The starting design is an antibody Fv modelled against a helical patch of its target, an AsnC family protein.

Target sequence: MSRSSPQGWKAEVATTLRAIQEVRQTCDNTELATVKHARKAGLSWAEIATALGVSRQAVWERWHEIDETLPKNDQWGPSALNDTASAGSAATDSSSA

Starting design: VH: QVQLVQSGAEVKKPGASVKVSCKASGYTFTNHGMHWVRQAPGQGLEWMGYINRNGGYTKYAQNFQDRVTMTRDTSISTAYMELSRLRSDDTAVYYCARALLYSLSGGMGYWGQGTTVTVSS VL: DIVMSQSPSSLSASVGDRVTITCKSSQSLYEAEISNYDLAWYQQKPGKSPKLLIYWADKLQSGVPDRFSGSGSGTDFTLTISSLQPEDFATYYCQQLYSGSTFGQGTKLEIK

Computed backbone of the complex, before any changes:
């Protein structure tokens, strides 16, 4: 890639756009890792959604397949995935659709 | 302008394997998983399986569990389906189809053009 | 393994008719985290790839005319075309996505 272009402002714009994309990728990777950790620690999708400022439907749809990569429940904290008695959280966070 | 472009038609003998490719463009490849669906001549749609957006999770239909492998190569935005121990009743059009949403949920919003696989002696 | 049964297998109708196609699942498709049912409807014309019409039982896919609608609950689902157009003659499939995925056997909609 030539850096000898006479349009220094065009090079600066391109560099800034690349940096924005790197920040977005970093945020996505951090969100993935953090959501995975939260699920291992037993947080419900409703709790994760509140922390992220999005609907429970949105966070579940984006990330719920992480659960397929996690160890069995007997190797990590209490599972909110399976508690029908606490499933009342699903009734309080109706989907926006 | 989502596009899924599949590899060309294949003619195979019983017992062989086939690997169909599906090159994706027009979206962030790692935001969506990929389904594979086949359709035998004159028949309905048959779901074969799914590989999720980062490749960490696959789910195969029971009929194909022992014979199918789904993979993806993020560096070239390409998904693959390999079916082994082919039989004549595997003759079909094979489709890749991009998940509508981030997960398997909701179905398939965008489909490839199909790849005809013919299995005959 | 969820079985999906469509009815009718085929149907003849005229332009302007209201058409309903039903799909029944062998178990509930309800997903509590979305407060809806994980069921989709597709249209397929001969020699073409399928086209998504409806997802999550009643959500209209972008670009699909609003004469198409989905409804149902539990195990019983319906695709409705409110006023049939010439381009709607096709085969229609339901699909569950609650546990893996399974298609119904299809309903062929023909011109009368």

Binder residues carry H: for the heavy chain or L: for the light, numbered sequentially along each chain; target residues have no prefix. CDR-H3 lies across the target's W60, E61, R62, H64 and E65, while CDR-H2 meets R62, W63, E65 and E68. CDR-L1 covers W45, R56, Q57 and W60, and CDR-L2 rests against Q57 and E61. Nothing here was measured: every structure and every effect on binding is a model's prediction.

The starting design is the first running best, and a substitution is carried forward only when its design takes that place.

Q: What comes of Y to R at position H:50, together with A to E at position L:32?

A: The design is predicted to bind far worse. H:Y50 lies against the target's E65 and hydrogen-bonds to it, while L:A32 only grazes R56. Opposite charges might seem to suit both sites, yet the variant has no reliable pose. Losing the tyrosine is a plausible cause, though the substitutions cannot be judged separately.

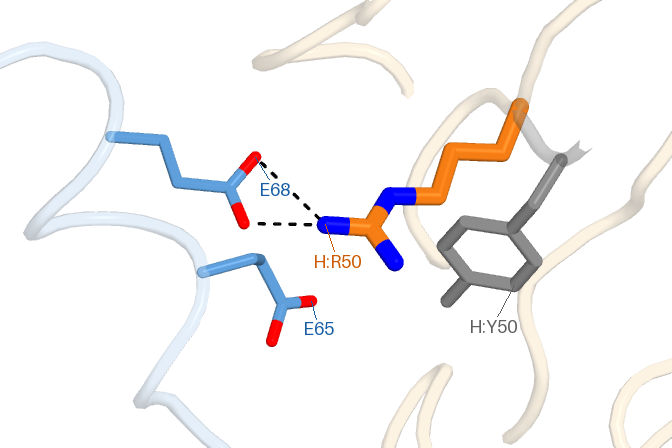
Y to R at position H:50 is shown with target E65 and E68, the old side chain in gray, the new in orange and the target's residues in blue. The close-ups each come from a single predicted structure, whose polar contacts are dashed; only those that persist from model to model count as bonds in the text.

Q: How about L to H at position H:101 and L to I at position H:104?

A: Predicted binding is worse. In the running best, H:L101 rests on E61 and the backbone of H:L104 hydrogen-bonds to E65. A polar ring and a side chain that branches closer to the backbone could each disturb CDR-H3, but the new contacts are too uncertain to tell.

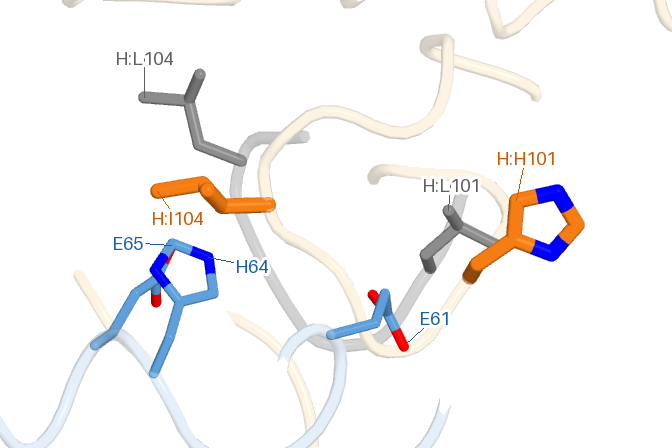
L to H at position H:101 and L to I at position H:104 are overlaid on the earlier pose, with target E61, H64 and E65.

Q: What does R to L at position H:53 do?

A: It makes predicted binding far worse, leaving no dependable pose. H:R53 sits near the like charge of R62, so removing it could look attractive. However, it also hydrogen-bonds to the R62 backbone and leans on W63. Those contacts probably outweigh the repulsion, and a leucine side chain cannot donate a hydrogen bond.

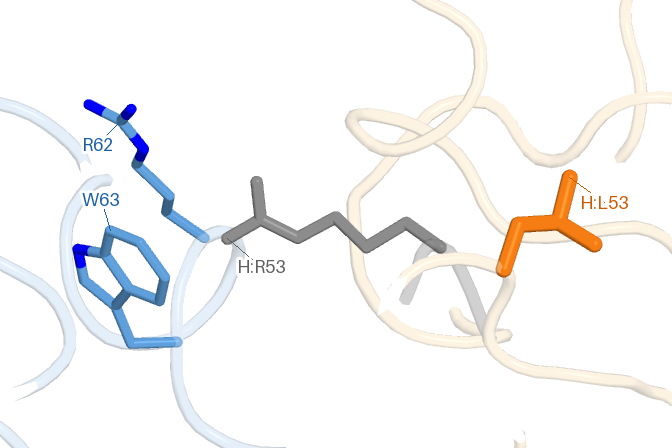
R to L at position H:53 is overlaid on the earlier pose beside target R62 and W63.

Q: And E to L at position L:33, paired with W to H at position L:56?

A: This pair is predicted to bind far worse. L:E33 forms a salt bridge with the target's R56 and touches W45 and W60, while L:W56 covers Q57 and E61. Leucine gives up the charge and histidine offers a smaller ring. Either loss may matter, and the variant cannot be placed with confidence.

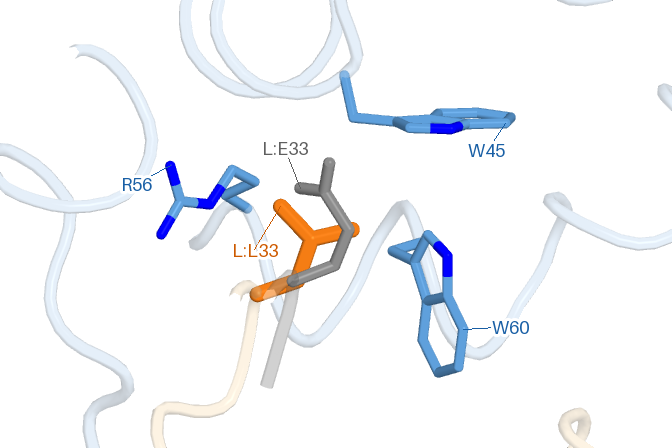
E to L at position L:33 appears on the earlier pose with target W45, R56 and W60.

Q: What happens with L to V at position H:104 alone?

A: The design is predicted to bind worse, and its placement is unclear. H:L104 bonds to E65 through its backbone, which valine could also do, so the contacts do not explain the result. Branching next to the backbone, shared with the earlier isoleucine, may suit this loop poorly.

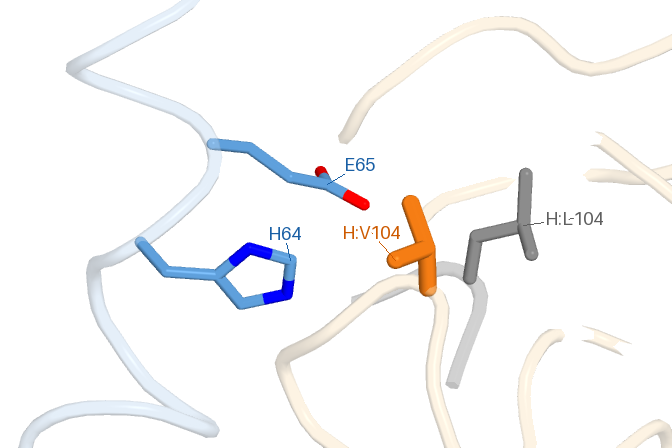
L to V at position H:104 is laid onto the earlier pose near target H64 and E65.

Q: How does S to N at position H:103 fare?

A: Far worse binding is predicted. H:S103 nestles against H64 and E65, hydrogen-bonding to H64 through its side chain and to E61 through its backbone. Asparagine is also polar, but perhaps too long to keep that geometry. No trustworthy pose is available to check this.

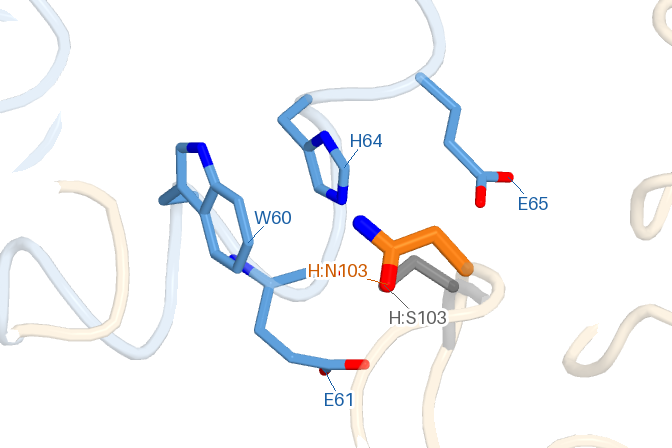
S to N at position H:103 is superimposed on the earlier pose with target W60, E61, H64 and E65.

Q: What about Y to M at position H:102?

A: The variant is predicted to bind far worse and finds no clear position on the target. H:Y102 lies across E61 and R62, with its backbone bonded to E61. A flexible methionine may lack the broad, rigid surface that holds this arrangement together.

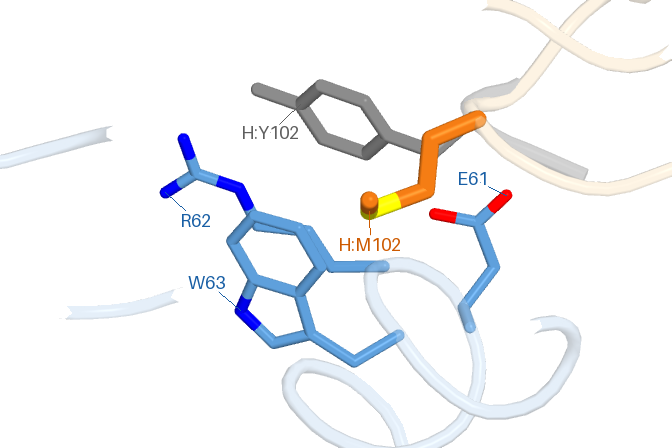
Y to M at position H:102 is set on the earlier pose with target E61, R62 and W63.

Q: What follows from S to R at position L:35?

A: Binding is predicted to be worse. L:S35 only brushes the target's R56, so there is little contact to lose. A long, positive side chain could crowd or repel that arginine, although the variant's own contacts are uncertain.

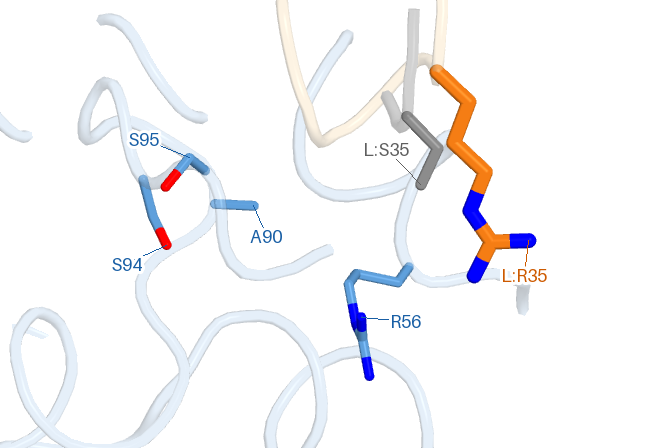
S to R at position L:35 is drawn with target R56, A90, S94 and S95.

Q: What is the effect of S to R at position H:103?

A: The design is predicted to bind far worse, and its pose is unreliable. Arginine could in principle pair with E61 or E65, but it removes the serine hydroxyl that bonds to H64 and needs much more room. As with asparagine, the likely problem is size in a snug site.

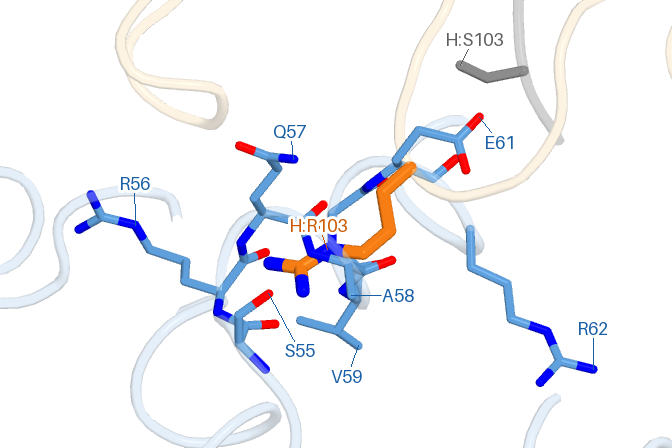
S to R at position H:103 is overlaid on the earlier pose with the target stretch from S55 to R62.

Q: What if G to D at position H:56 comes with S to K at position L:35?

A: Together they are predicted to bind far worse, without a convincing pose. H:G56 and L:S35 make only glancing contact with T69 and R56, respectively. Lysine again brings positive charge near the target's R56, and replacing glycine may strain CDR-H2. How much each contributes is unknown.

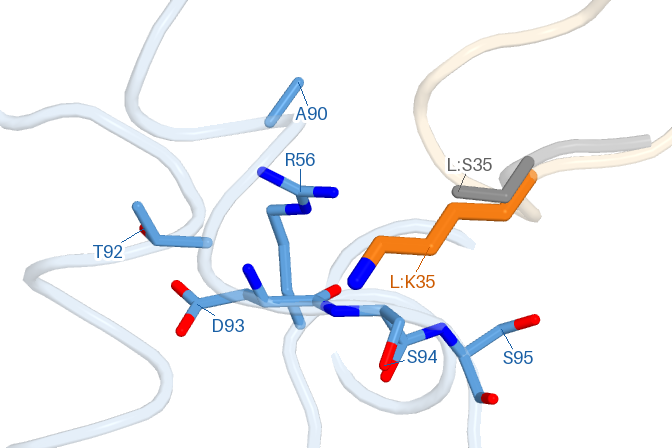
S to K at position L:35 is laid onto the earlier pose with target R56, A90 and T92 to S95.

Q: How does the design respond to Y to K at position H:57 with L to S at position H:104?

A: It is predicted to bind better and becomes the running best, so both substitutions carry forward. The pose shifts, with H:K57 resting on E68 as the tyrosine did. H:S104 keeps the backbone hydrogen bond to E65 and adds one through its hydroxyl, which leucine, isoleucine and valine cannot offer. That bond may help, as may a positive charge near E68, but neither substitution can be credited alone.

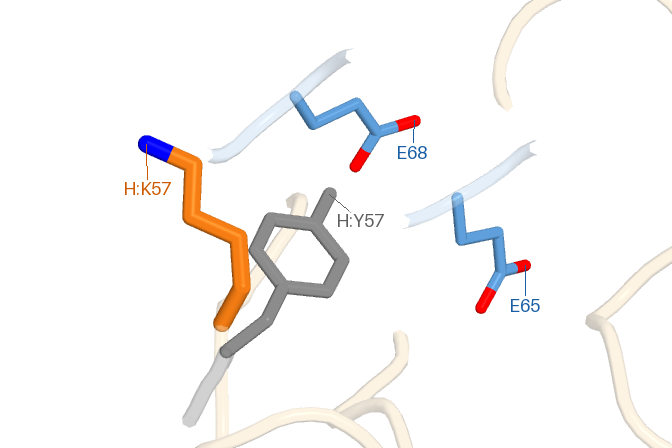
Y to K at position H:57 is shown beside target E65 and E68.

Q: Where does N to I at position H:54 lead?

A: To better predicted binding and a new running best. H:N54 touches I66, whereas H:I54, in a shifted pose, reaches L32, W63 and E65 as well. Much of this patch is nonpolar, so a hydrocarbon side chain probably covers it more favorably than a polar amide does.

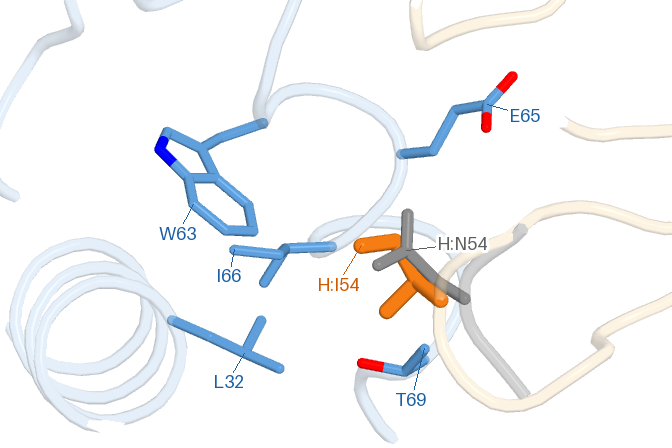
N to I at position H:54 is drawn among target L32, W63, E65, I66 and T69.

Q: What does D to L at position L:38 bring?

A: This design is predicted to bind better and takes over as the running best. L:D38 has no consistent contact with the target, but the pose adjusts and L:L38 settles against W60. Leucine likely gives the tryptophan ring a nonpolar partner, and removing an acid may also lower the cost of shedding water there.

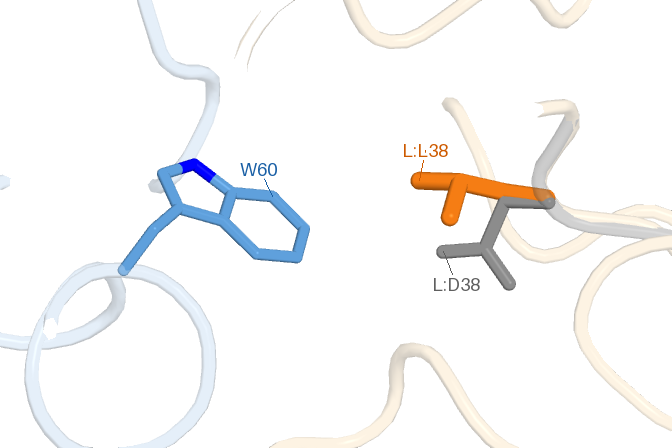
D to L at position L:38 is shown with target W60, the old binder laid onto the new pose.

Q: And S to Y at position H:103, combined with E to D at position L:31?

A: Predicted binding is far worse, with no credible placement. In the running best, the H:S103 side chain hydrogen-bonds to both E61 and H64, and L:E31 lies against W60. A bulky tyrosine probably does not fit, in keeping with asparagine and arginine at H:103. The shorter aspartate could also lose touch with W60.

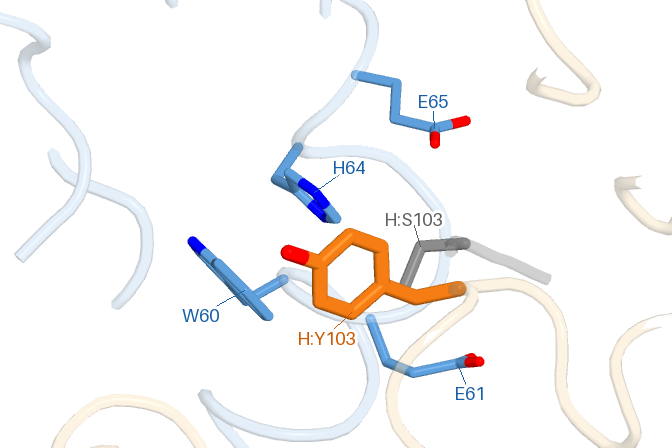
S to Y at position H:103 appears with target W60, E61, H64 and E65.

Q: What about S to L at position L:99?

A: Predicted binding is essentially unchanged, and the running best keeps its serine. Although the pose moves, neither residue at this CDR-L3 position makes lasting contact with the target. Extra nonpolar surface seems to offer little without a partner.

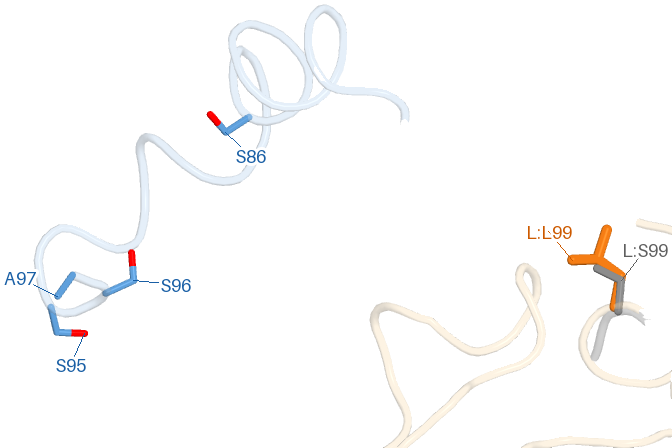
S to L at position L:99 is drawn with target S86, S95, S96 and A97.

Q: How do E to D at position L:33 and I to Y at position L:34 fare together?

A: The design is predicted to bind worse. L:D33 still touches W45 and W60, but the salt bridge and packing with R56 give way to a backbone hydrogen bond. L:Y34 meets Q57 and W60 just as isoleucine does, and in the shifted pose L:S35 gains a hydrogen bond to R56. The new bonds may not make up for the salt bridge, though the tyrosine could share responsibility.

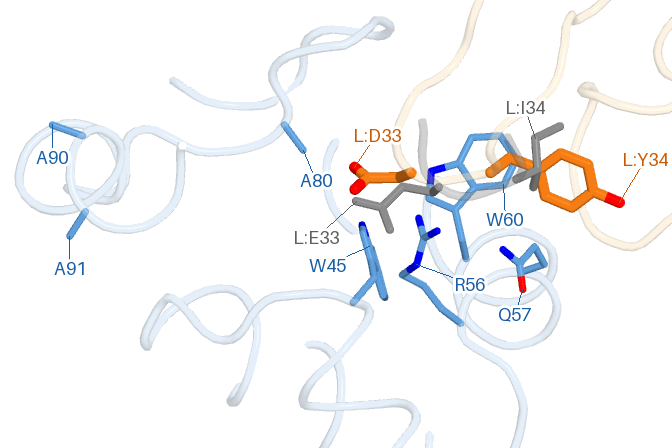
E to D at position L:33 and I to Y at position L:34 are shown with target residues including W45, R56, Q57 and W60.

Q: Which design ranks highest overall?

A: It is the one carrying Y to K at position H:57, L to S at position H:104, N to I at position H:54 and D to L at position L:38. It is predicted to bind far better than the start, with moderate confidence in the modelled interface.

Final design: VH: QVQLVQSGAEVKKPGASVKVSCKASGYTFTNHGMHWVRQAPGQGLEWMGYINRIGGKTKYAQNFQDRVTMTRDTSISTAYMELSRLRSDDTAVYYCARALLYSSSGGMGYWGQGTTVTVSS VL: DIVMSQSPSSLSASVGDRVTITCKSSQSLYEAEISNYLLAWYQQKPGKSPKLLIYWADKLQSGVPDRFSGSGSGTDFTLTISSLQPEDFATYYCQQLYSGSTFGQGTKLEIK

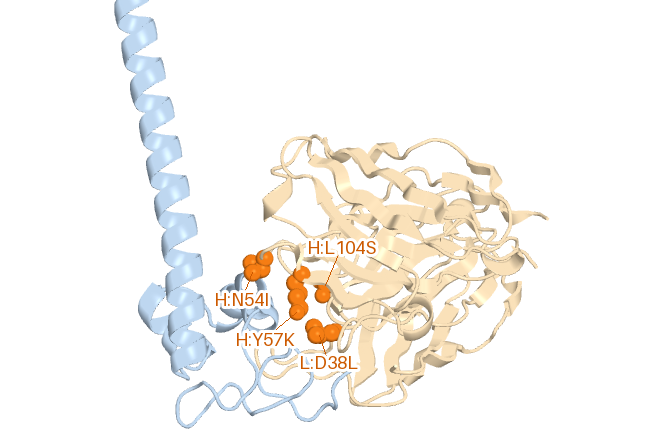
The whole final complex is shown with the target in pale blue, the binder in pale orange and the side chains that differ from the start as orange spheres.

Q: What does this target want from a binder?

A: The predictions favor close hydrogen bonding to E61, H64 and E65. In CDR-H3 that means an aromatic ring at H:102 and a small serine at H:103. Serine at H:104 and tyrosine at H:50 both bond to E65, though their support comes from paired substitutions. Arginine is favored at H:53 despite the nearby R62, and in the final model H:K59 forms a salt bridge with E68.

Around this polar center, the predictions favor nonpolar side chains that have a partner: isoleucine at H:54 against L32, W63 and I66, and leucine at L:38 against W60. Glutamate at L:33 appears to have the charge and reach for the target's R56. The predictions argue against larger residues at H:103, branching next to the backbone at H:104, and positive charge at L:35.